The target is a glutaredoxin domain-containing protein from Treponema, possibly a single domain of a longer chain. The binder is an antibody Fv.

Target sequence: MEKTLTLFGSNHCGQCATALEYLRSNHINFEYVDITGSGKNLKRFLKMRDSMPLFDDVKKEGRIGIPCLSVNDGEQVFLGVEGLDLSAFR

Starting Fv: VH: QVQLVQSGAEVKKPGASVKVSCKASGYTFTDDFINWMRQAPGQGLEWMGWIYPKLAFSTYADKFQGRVTFTLDTSISTAYMELSRLRSDDTAVYYCAREGDEDEQDYIDKWGQGTLVTVSS VL: DVVMTQSPLSLPVTLGQPASISCRSSQSLVDSDGVNSLHWYLQKPGQSPQLLIYLGSNRFWGVPDRFSGSGSGTDFTLKISRVEAEDVGVYYCMQDIQSPPTFGQGTKLEIK

Predicted complex (target, then binder):
Amino acid sequence: MEKTLTLFGSNHCGQCATALEYLRSNHINFEYVDITGSGKNLKRFLKMRDSMPLFDDVKKEGRIGIPCLSVNDGEQVFLGVEGLDLSAFR
Amino acid sequence: QVQLVQSGAEVKKPGASVKVSCKASGYTFTDDFINWMRQAPGQGLEWMGWIYPKLAFSTYADKFQGRVTFTLDTSISTAYMELSRLRSDDTAVYYCAREGDEDEQDYIDKWGQGTLVTVSS
Amino acid sequence: DVVMTQSPLSLPVTLGQPASISCRSSQSLVDSDGVNSLHWYLQKPGQSPQLLIYLGSNRFWGVPDRFSGSGSGTDFTLKISRVEAEDVGVYYCMQDIQSPPTFGQGTKLEIK
Repeated sequence: MEKTLTLFGSNHCGQCATALEYLRSNHINFEYVDITGSGKNLKRFLKMRDSMPLFDDVKKEGRIGIPCLSVNDGEQVFLGVEGLDLSAFR
Repeated sequence: QVQLVQSGAEVKKPGASVKVSCKASGYTFTDDFINWMRQAPGQGLEWMGWIYPKLAFSTYADKFQGRVTFTLDTSISTAYMELSRLRSDDTAVYYCAREGDEDEQDYIDKWGQGTLVTVSS
Repeated sequence: DVVMTQSPLSLPVTLGQPASISCRSSQSLVDSDGVNSLHWYLQKPGQSPQLLIYLGSNRFWGVPDRFSGSGSGTDFTLKISRVEAEDVGVYYCMQDIQSPPTFGQGTKLEIK
């Protein structure tokens, strides 16, 4: 079964640019959602973020929580892509 | 009834800064984005960025990055746009606008009356 | 950036006659939900813009039913079935599918 990948990030975020390049250079198929691209995109990200304990520390620290990789619409969520074994997503 | 009331016209010299206020009423200020646009005399509309008051989170158009700052005073339901290092080609009417939510979709639905900023020597 | 192209740029119309304004985008405005992220605004002389049509075809609250929007993808049309004197002004289409949101050049509607 092919997994559905969504990277939440921002065009104004250096770590997000790094995450994009990491996924693209490894030929991973994913949807990119720029949370600064529209209010709809931001609210889509916040709905997921605010429903998950994974983001509790992020919110306490006053951070947004991007880049963020979501697998199969939130079955697995990662706070970044660095060091992930991407072979599982091919 | 949703209203956005902006501060009055300003005349500035090149190199100065201007701060335009936008006071919101008729809705929950923190629920909706505030967009900023401008319109040079006889020209079309140009988007400058938005701020999401709930998070005090802003994004700016690339053209204005480094010269524009959006701020808030939520106690009086007011958004501010400050543009620095003004040039004569910054002469325009500046608008704030609410990006509301109808049918769970966001779109700009209400505009302030506009603030003319004139930059001249 | 998404380029929005309006046609015509000047639209003289006889009172009571229909009017039609075209807006074309450089890329599809259909989002992941199948919704057109295209809106129409009217700027009457000396006023700020006001929303007429949102999401391609929905009339905003208080907008007369003589205004209608149609189209999908890259080609959109605003129609006024019978132009009234109060319809004079500049009509803009605007996309917000991606940053930066961009406007068409405007169509100036005048009564001839």

The site centres on a target loop, Thr36 to Ser38, and the helix that follows it. Leu42 and Leu46 of that helix, with Ile64 from another loop, offer a hydrophobic surface, while Lys40 and Lys43 add positive charge. Numbering is sequential along each chain and follows no antibody scheme. All structures and binding effects here are inferred by computation, not observed in experiments. Each candidate is built on and compared with the incumbent, the best design so far, which is initially the starting Fv.

## Candidate 1: CDR-H2

Heavy-chain p.Trp50Tyr, p.Tyr52Asn and p.Leu55Gln are together predicted to be severely damaging. In the incumbent, Trp50 lies against target Thr36 and Leu42, Tyr52 spans target Leu42 and Leu46, and Leu55 also meets Leu46. The candidate cannot be placed reliably on the target, so its contacts are unknown, but smaller or more polar side chains probably cover these leucines poorly.

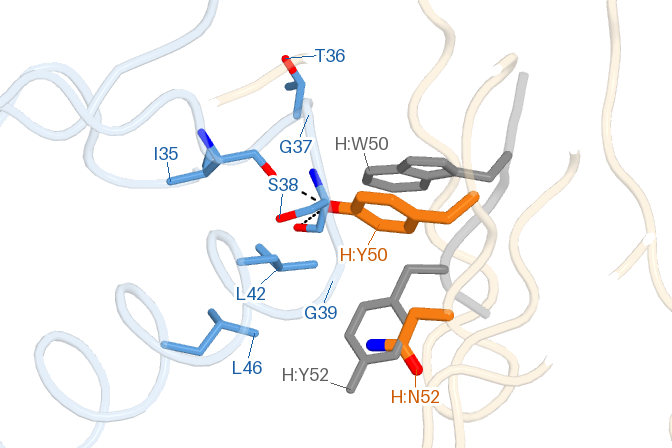
Heavy-chain p.Trp50Tyr and p.Tyr52Asn, with old side chains in gray, new ones in orange, and target residues including Thr36, Leu42 and Leu46 in blue. These views use one predicted model apiece and draw its polar contacts as dashes; the text counts only contacts that most of the models share.

## Candidate 2: CDR-H2 aromatics and CDR-L1

Combining heavy-chain p.Trp50Tyr and p.Phe57Tyr with light-chain p.Asp31Ser is predicted to be damaging. The original heavy-chain rings share target Thr36 and Leu42, with Phe57 also reaching Ile64, while light-chain Asp31 forms a salt bridge to target Lys40. No dependable complex emerges. The smaller ring, the added hydroxyl and the lost charge could each contribute.

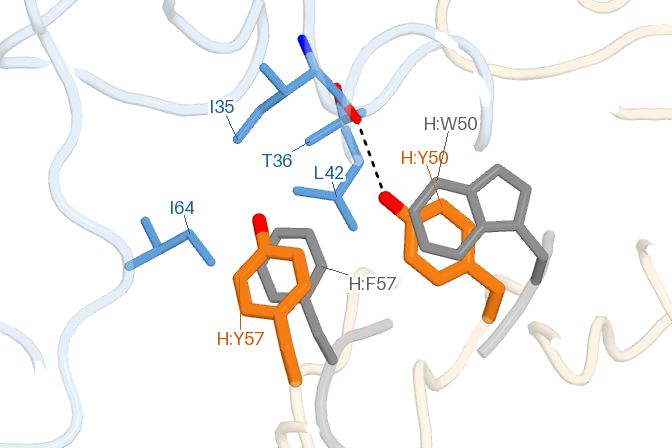
Heavy-chain p.Phe57Tyr and p.Trp50Tyr beside target Ile35, Thr36, Leu42 and Ile64.

## Candidate 3: CDR-H1 and CDR-H2

The prediction for heavy-chain p.Phe33Tyr, p.Leu55Pro and p.Phe57Val is also damaging. Phe33 rests on target Gly39, Leu42 and Lys43, and the other two residues cover the hydrophobic surface. Proline may distort the loop and valine has less reach than phenylalanine, though the modelled complex is too uncertain to confirm either idea.

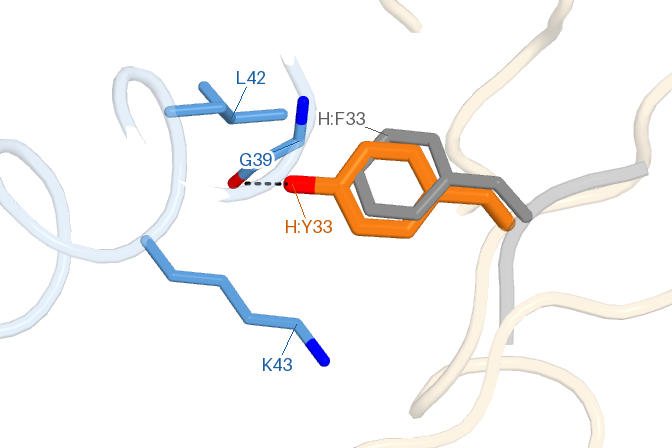
Heavy-chain p.Phe33Tyr with target Gly39, Leu42 and Lys43.

## Candidate 4: Histidine at heavy-chain 57

On its own, heavy-chain p.Phe57His is predicted to be damaging. The phenyl ring contacts target Thr36, Leu42 and Ile64, and with histidine the Fv finds no convincing placement. Histidine is still aromatic but smaller and more polar, which suggests that a ring alone does not satisfy this patch.

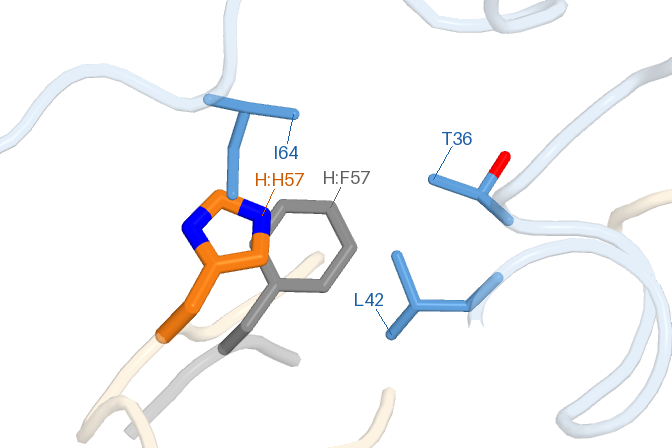
Heavy-chain p.Phe57His with target Thr36, Leu42 and Ile64.

## Candidate 5: Charges in CDR-H3

Heavy-chain p.Asp101Ser, p.Gln105Glu and p.Asp106Tyr are predicted to be tolerated, with no clear gain, so the starting Fv remains the incumbent. Both aspartates give up their salt bridges to target Lys43, and position 106 also loses its hydrogen bond to the target Lys40 backbone. Ser101 only grazes Lys43, and Glu105 lacks even the faint Lys40 contact of the glutamine. In exchange, Tyr106 lies along target Gly39, Lys40 and Lys43, and heavy-chain Glu104 pairs with target Lys47. The gains and losses appear to cancel.

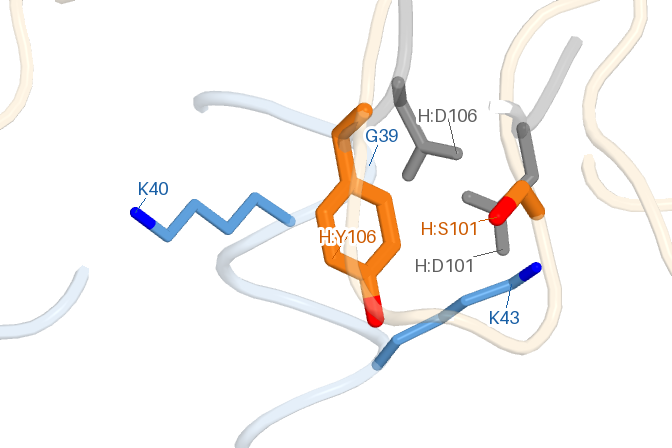
Heavy-chain p.Asp106Tyr and p.Asp101Ser near target Gly39, Lys40 and Lys43.

## Candidate 6: Heavy-chain 55 and 106

Pairing heavy-chain p.Leu55Ile with p.Asp106Tyr is predicted to be advantageous, and both substitutions enter the incumbent. Ile55 keeps the contact with target Leu46. Tyr106 again trades the aspartate's polar bonds for packing against target Lys40 and Lys43, and heavy-chain Glu104 again bridges to target Lys47. Lysine has a long hydrocarbon stem that can support a ring, which may explain the fit, but neither substitution is tested alone.

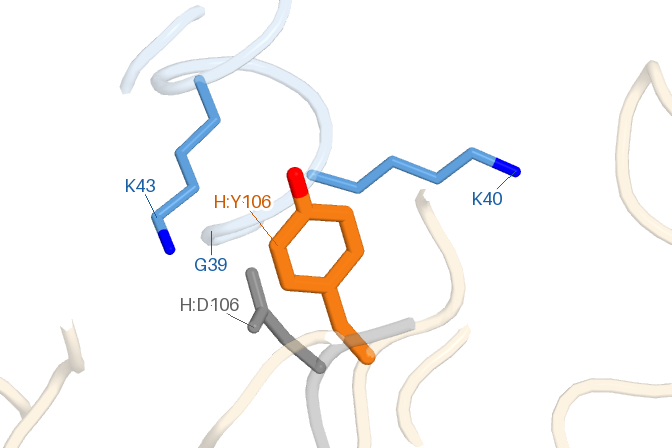
Heavy-chain p.Asp106Tyr beside target Gly39, Lys40 and Lys43.

## Candidate 7: Glutamine at heavy-chain 57

Heavy-chain p.Phe57Gln is predicted to be severely damaging. In this incumbent the ring sits against target Thr36 and Ile64, whereas the glutamine variant has no trustworthy bound arrangement. As with histidine, the likely cost is replacing a broad nonpolar face with a polar group, this time on a flexible side chain.

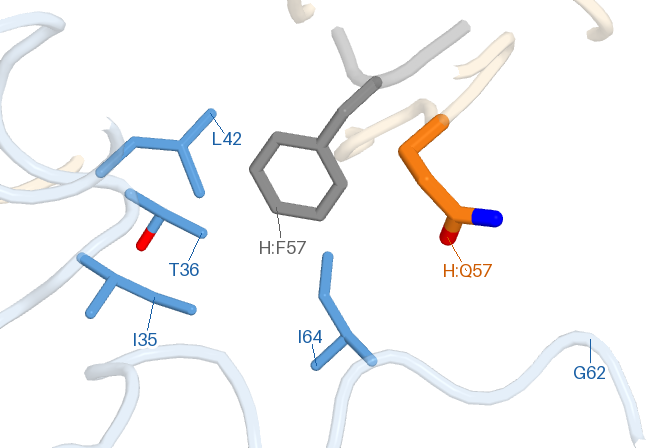
Heavy-chain p.Phe57Gln with target residues including Thr36, Leu42 and Ile64.

## Candidate 8: Heavy-chain 31, 52 and 55

A strongly damaging effect is predicted for heavy-chain p.Asp31Pro, p.Tyr52Ile and p.Ile55Gln. The backbone of heavy-chain Asp31 hydrogen-bonds to target Lys43, Tyr52 covers target Leu42, Lys43 and Leu46, and Ile55 adjoins Leu46. The new contacts cannot be read with confidence. Like candidate 1, this one removes the ring at 52 and makes 55 polar, plausibly loosening the fit on the helix.

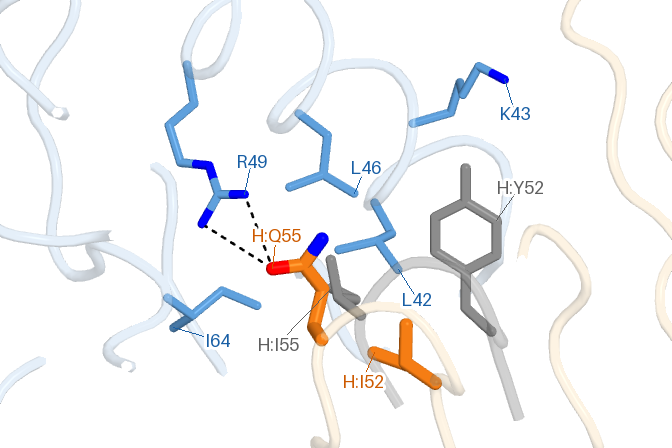
Heavy-chain p.Ile55Gln and p.Tyr52Ile near target Leu42, Lys43, Leu46, Arg49 and Ile64.

## Candidate 9: Light-chain 96

The single light-chain substitution p.Asp96Asn is predicted to be advantageous and is carried forward. The aspartate has no persistent target contact, and the asparagine merely brushes target Ser38, so the contacts do not explain the gain. Removing a charge close to the interface might lower the cost of shedding water, but that is conjecture.

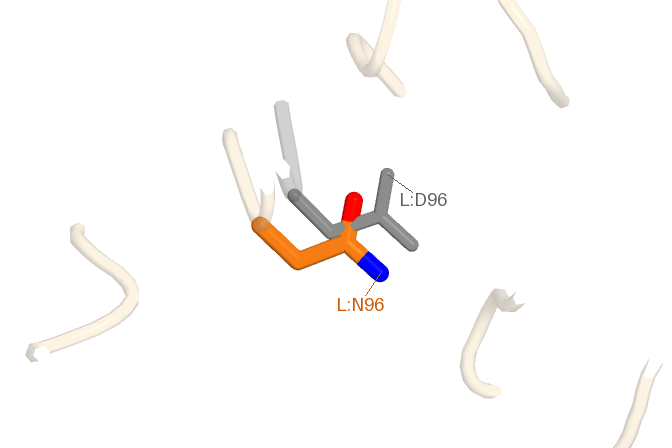
Light-chain p.Asp96Asn, with no target residue close enough to be drawn.

## Candidate 10: CDR-H1, CDR-H3 and CDR-L3

Heavy-chain p.Phe33Thr and p.Asp101Ser, together with light-chain p.Pro101Phe, are predicted to be advantageous, and all three join the incumbent. Heavy-chain Thr33 gives up the ring's packing on the helix and only skims target Gly39. Heavy-chain Ser101 hydrogen-bonds to target Lys43, which the aspartate by now hardly reaches. Light-chain Phe101 settles against target Ser38, where proline makes no lasting contact.

The neighbours respond too: heavy-chain Asp32 gains a salt bridge to target Lys43, and heavy-chain Trp50 extends over target Ser38 and Gly39. Moving bulk from one loop to another may let the Fv seat more closely, though the credit cannot be divided among the substitutions.

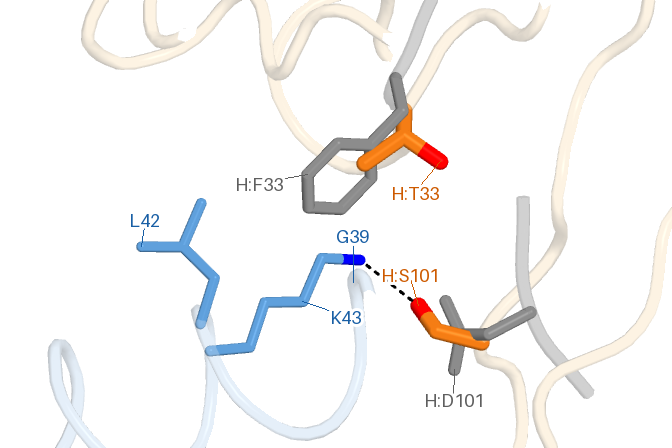
Heavy-chain p.Phe33Thr and p.Asp101Ser with target Gly39, Leu42 and Lys43.

## Candidate 11: Heavy-chain 32 and 52, light-chain 97

Heavy-chain p.Asp32Tyr and p.Tyr52Trp with light-chain p.Ile97Ser are predicted to be severely damaging. They remove the carboxylate paired with target Lys43, enlarge the ring over target Leu42, Lys43 and Leu46, and shorten a side chain lightly touching target Gly37 and Ser38. Lost charge pairing and crowding are reasonable suspects, but there is no reliable complex to inspect.

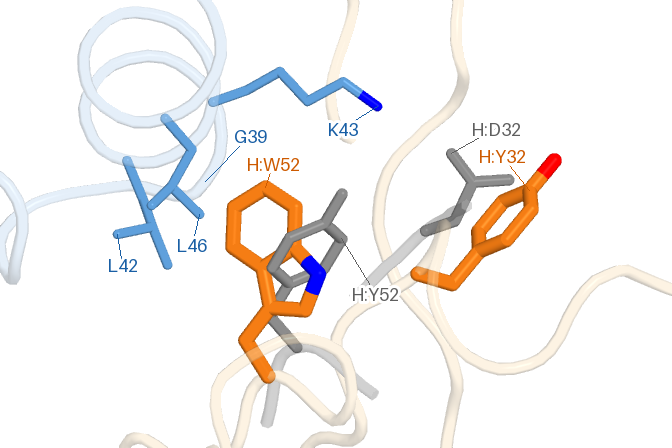
Heavy-chain p.Tyr52Trp and p.Asp32Tyr beside target Gly39, Leu42, Lys43 and Leu46.

## Candidate 12: Heavy-chain 59 and light-chain 31

Heavy-chain p.Thr59Ser plus light-chain p.Asp31Glu is predicted to be neutral, and neither is retained. Ser59 keeps the threonine's contact with target Thr36 and adds a hydrogen bond to its backbone. Glu31 leans on target Lys40 without the former salt bridge, and light-chain Ser99 loses hydrogen bonds to the backbone of target Thr36 and Gly37. The new bond may offset these losses.

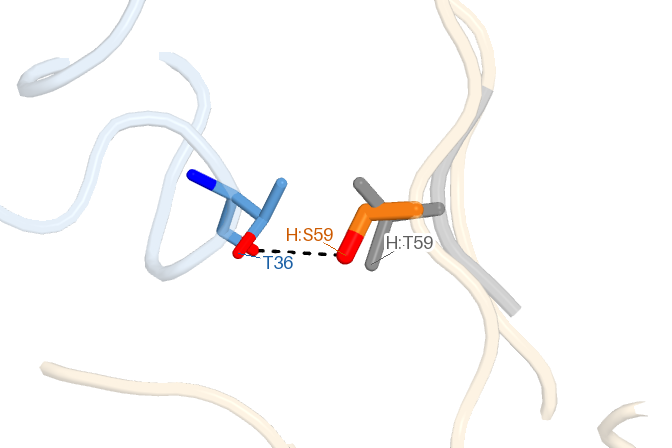
Heavy-chain p.Thr59Ser next to target Thr36.

## Candidate 13: Heavy-chain 57 and light-chain 33

A damaging effect is predicted for heavy-chain p.Phe57Leu with light-chain p.Asp33Gln. Leucine still reaches target Thr36, Leu42 and Ile64, but heavy-chain Trp50 loses its packing against target Ser38 and Gly39. Light-chain Gln33 offers target Lys40 a hydrogen bond in place of a salt bridge. Either the altered packing or the missing charge could be responsible.

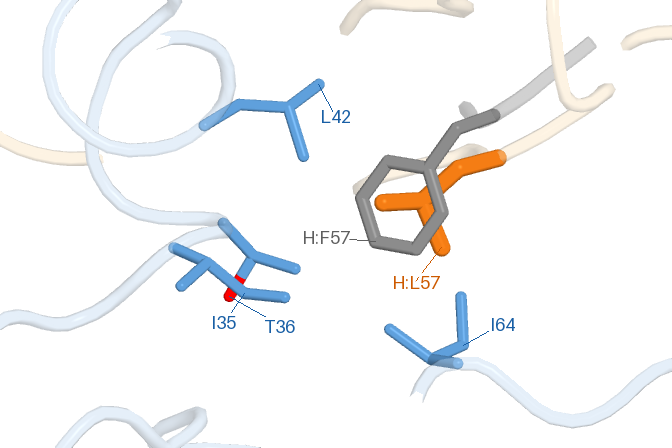
Heavy-chain p.Phe57Leu with target Ile35, Thr36, Leu42 and Ile64.

## Candidate 14: Histidine at heavy-chain 59

Heavy-chain p.Thr59His is predicted to be tolerated but no better, leaving the incumbent unchanged. Like serine, histidine stays against target Thr36 and hydrogen-bonds to its backbone. Light-chain Ser99 again loses bonds to the backbone of target Thr36 and Gly37, and heavy-chain Trp50 loses contact with target Gly39. One way of holding this loop seems to displace another.

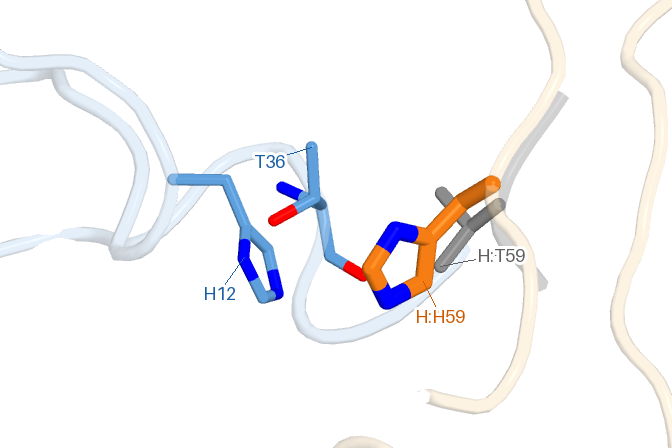
Heavy-chain p.Thr59His near target His12 and Thr36.

## Candidate 15: Heavy-chain 57 and 104

Together, heavy-chain p.Phe57Asn and p.Glu104Asn are predicted to be severely damaging. Of the ring's contacts with target Thr36, Leu42 and Ile64, Asn57 retains only a glancing one with Ile64. Position 104 is marginal to target Lys40 before and after, and light-chain Ser99 loses a hydrogen bond to the target Gly37 backbone. Given the single substitutions at 57, uncovering the hydrophobic patch is the likelier cause.

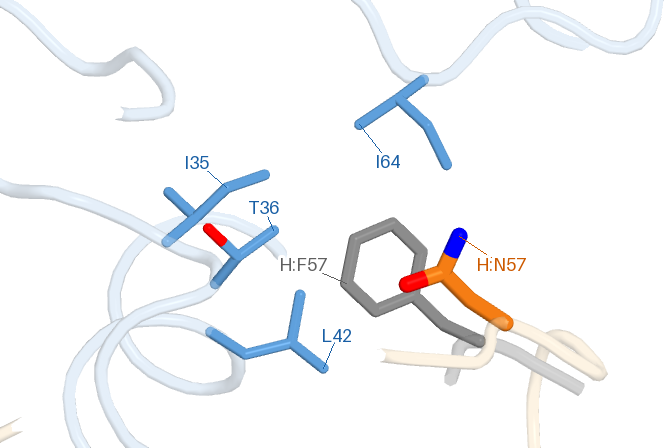
Heavy-chain p.Phe57Asn with target Ile35, Thr36, Leu42 and Ile64.

## Candidate 16: Heavy-chain 101 and light-chain 31

Heavy-chain p.Ser101Asn with light-chain p.Asp31Ser is predicted to be damaging. Asn101 loses the serine's hydrogen bond to target Lys43 and finds no stable replacement, while Ser31 reduces the salt bridge with target Lys40 to a hydrogen bond. Both lysines appear less well served, and the two effects cannot be separated.

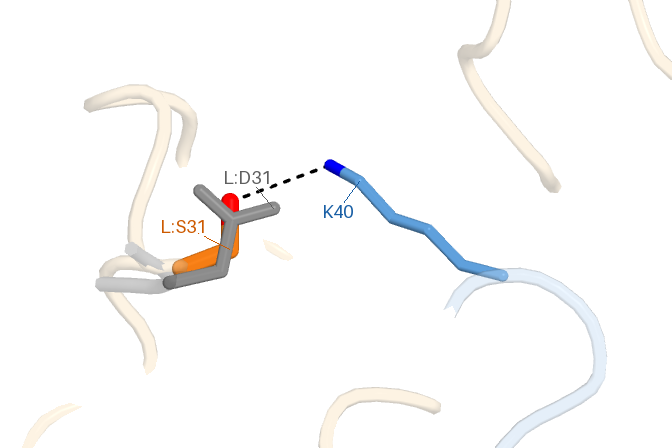
Light-chain p.Asp31Ser beside target Lys40.

## The resulting design

Candidate 10 is the best design overall and is predicted to be far better than the starting Fv. It carries heavy-chain p.Phe33Thr, p.Leu55Ile, p.Asp101Ser and p.Asp106Tyr, with light-chain p.Asp96Asn and p.Pro101Phe, and its interface is modelled with confidence.

Final Fv: VH: QVQLVQSGAEVKKPGASVKVSCKASGYTFTDDTINWMRQAPGQGLEWMGWIYPKIAFSTYADKFQGRVTFTLDTSISTAYMELSRLRSDDTAVYYCAREGSEDEQYYIDKWGQGTLVTVSS VL: DVVMTQSPLSLPVTLGQPASISCRSSQSLVDSDGVNSLHWYLQKPGQSPQLLIYLGSNRFWGVPDRFSGSGSGTDFTLKISRVEAEDVGVYYCMQNIQSPFTFGQGTKLEIK

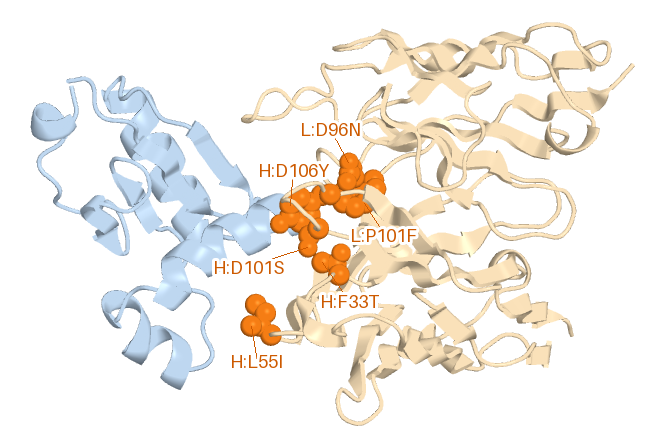
The whole final complex, with the target in pale blue, the Fv in pale orange and side chains that differ from the start as orange spheres.

## What the target asks of a binder

The predictions favor hydrophobic cover from CDR-H2 over target Thr36, Leu42, Leu46 and Ile64, supplied by heavy-chain Trp50, Tyr52, Ile55 and Phe57. The evidence is cleanest for Phe57, where polar replacements are predicted to be damaging on their own. The other three are only ever changed in combination.

Around the target lysines, they favor charge pairing alongside packing. Light-chain Asp31 and Asp33 bridge to Lys40, heavy-chain Asp32, Ser101 and the Asp31 backbone engage Lys43, and heavy-chain Tyr106 lies against both lysines. At the target's Thr36 to Ser38 loop, the preferred arrangement has light-chain Ser99 bonding to the backbone and a neutral asparagine at light-chain 96. A ring at light-chain 101 and small hydroxyl side chains at heavy-chain 33 and 101 are favored as a set, while heavy-chain 59 accepts threonine, serine or histidine.

On these predictions, the changes to avoid are shrinking the CDR-H2 contact residues or making them polar and, less certainly, enlarging heavy-chain Tyr52 or removing the aspartates that remain paired with the target lysines.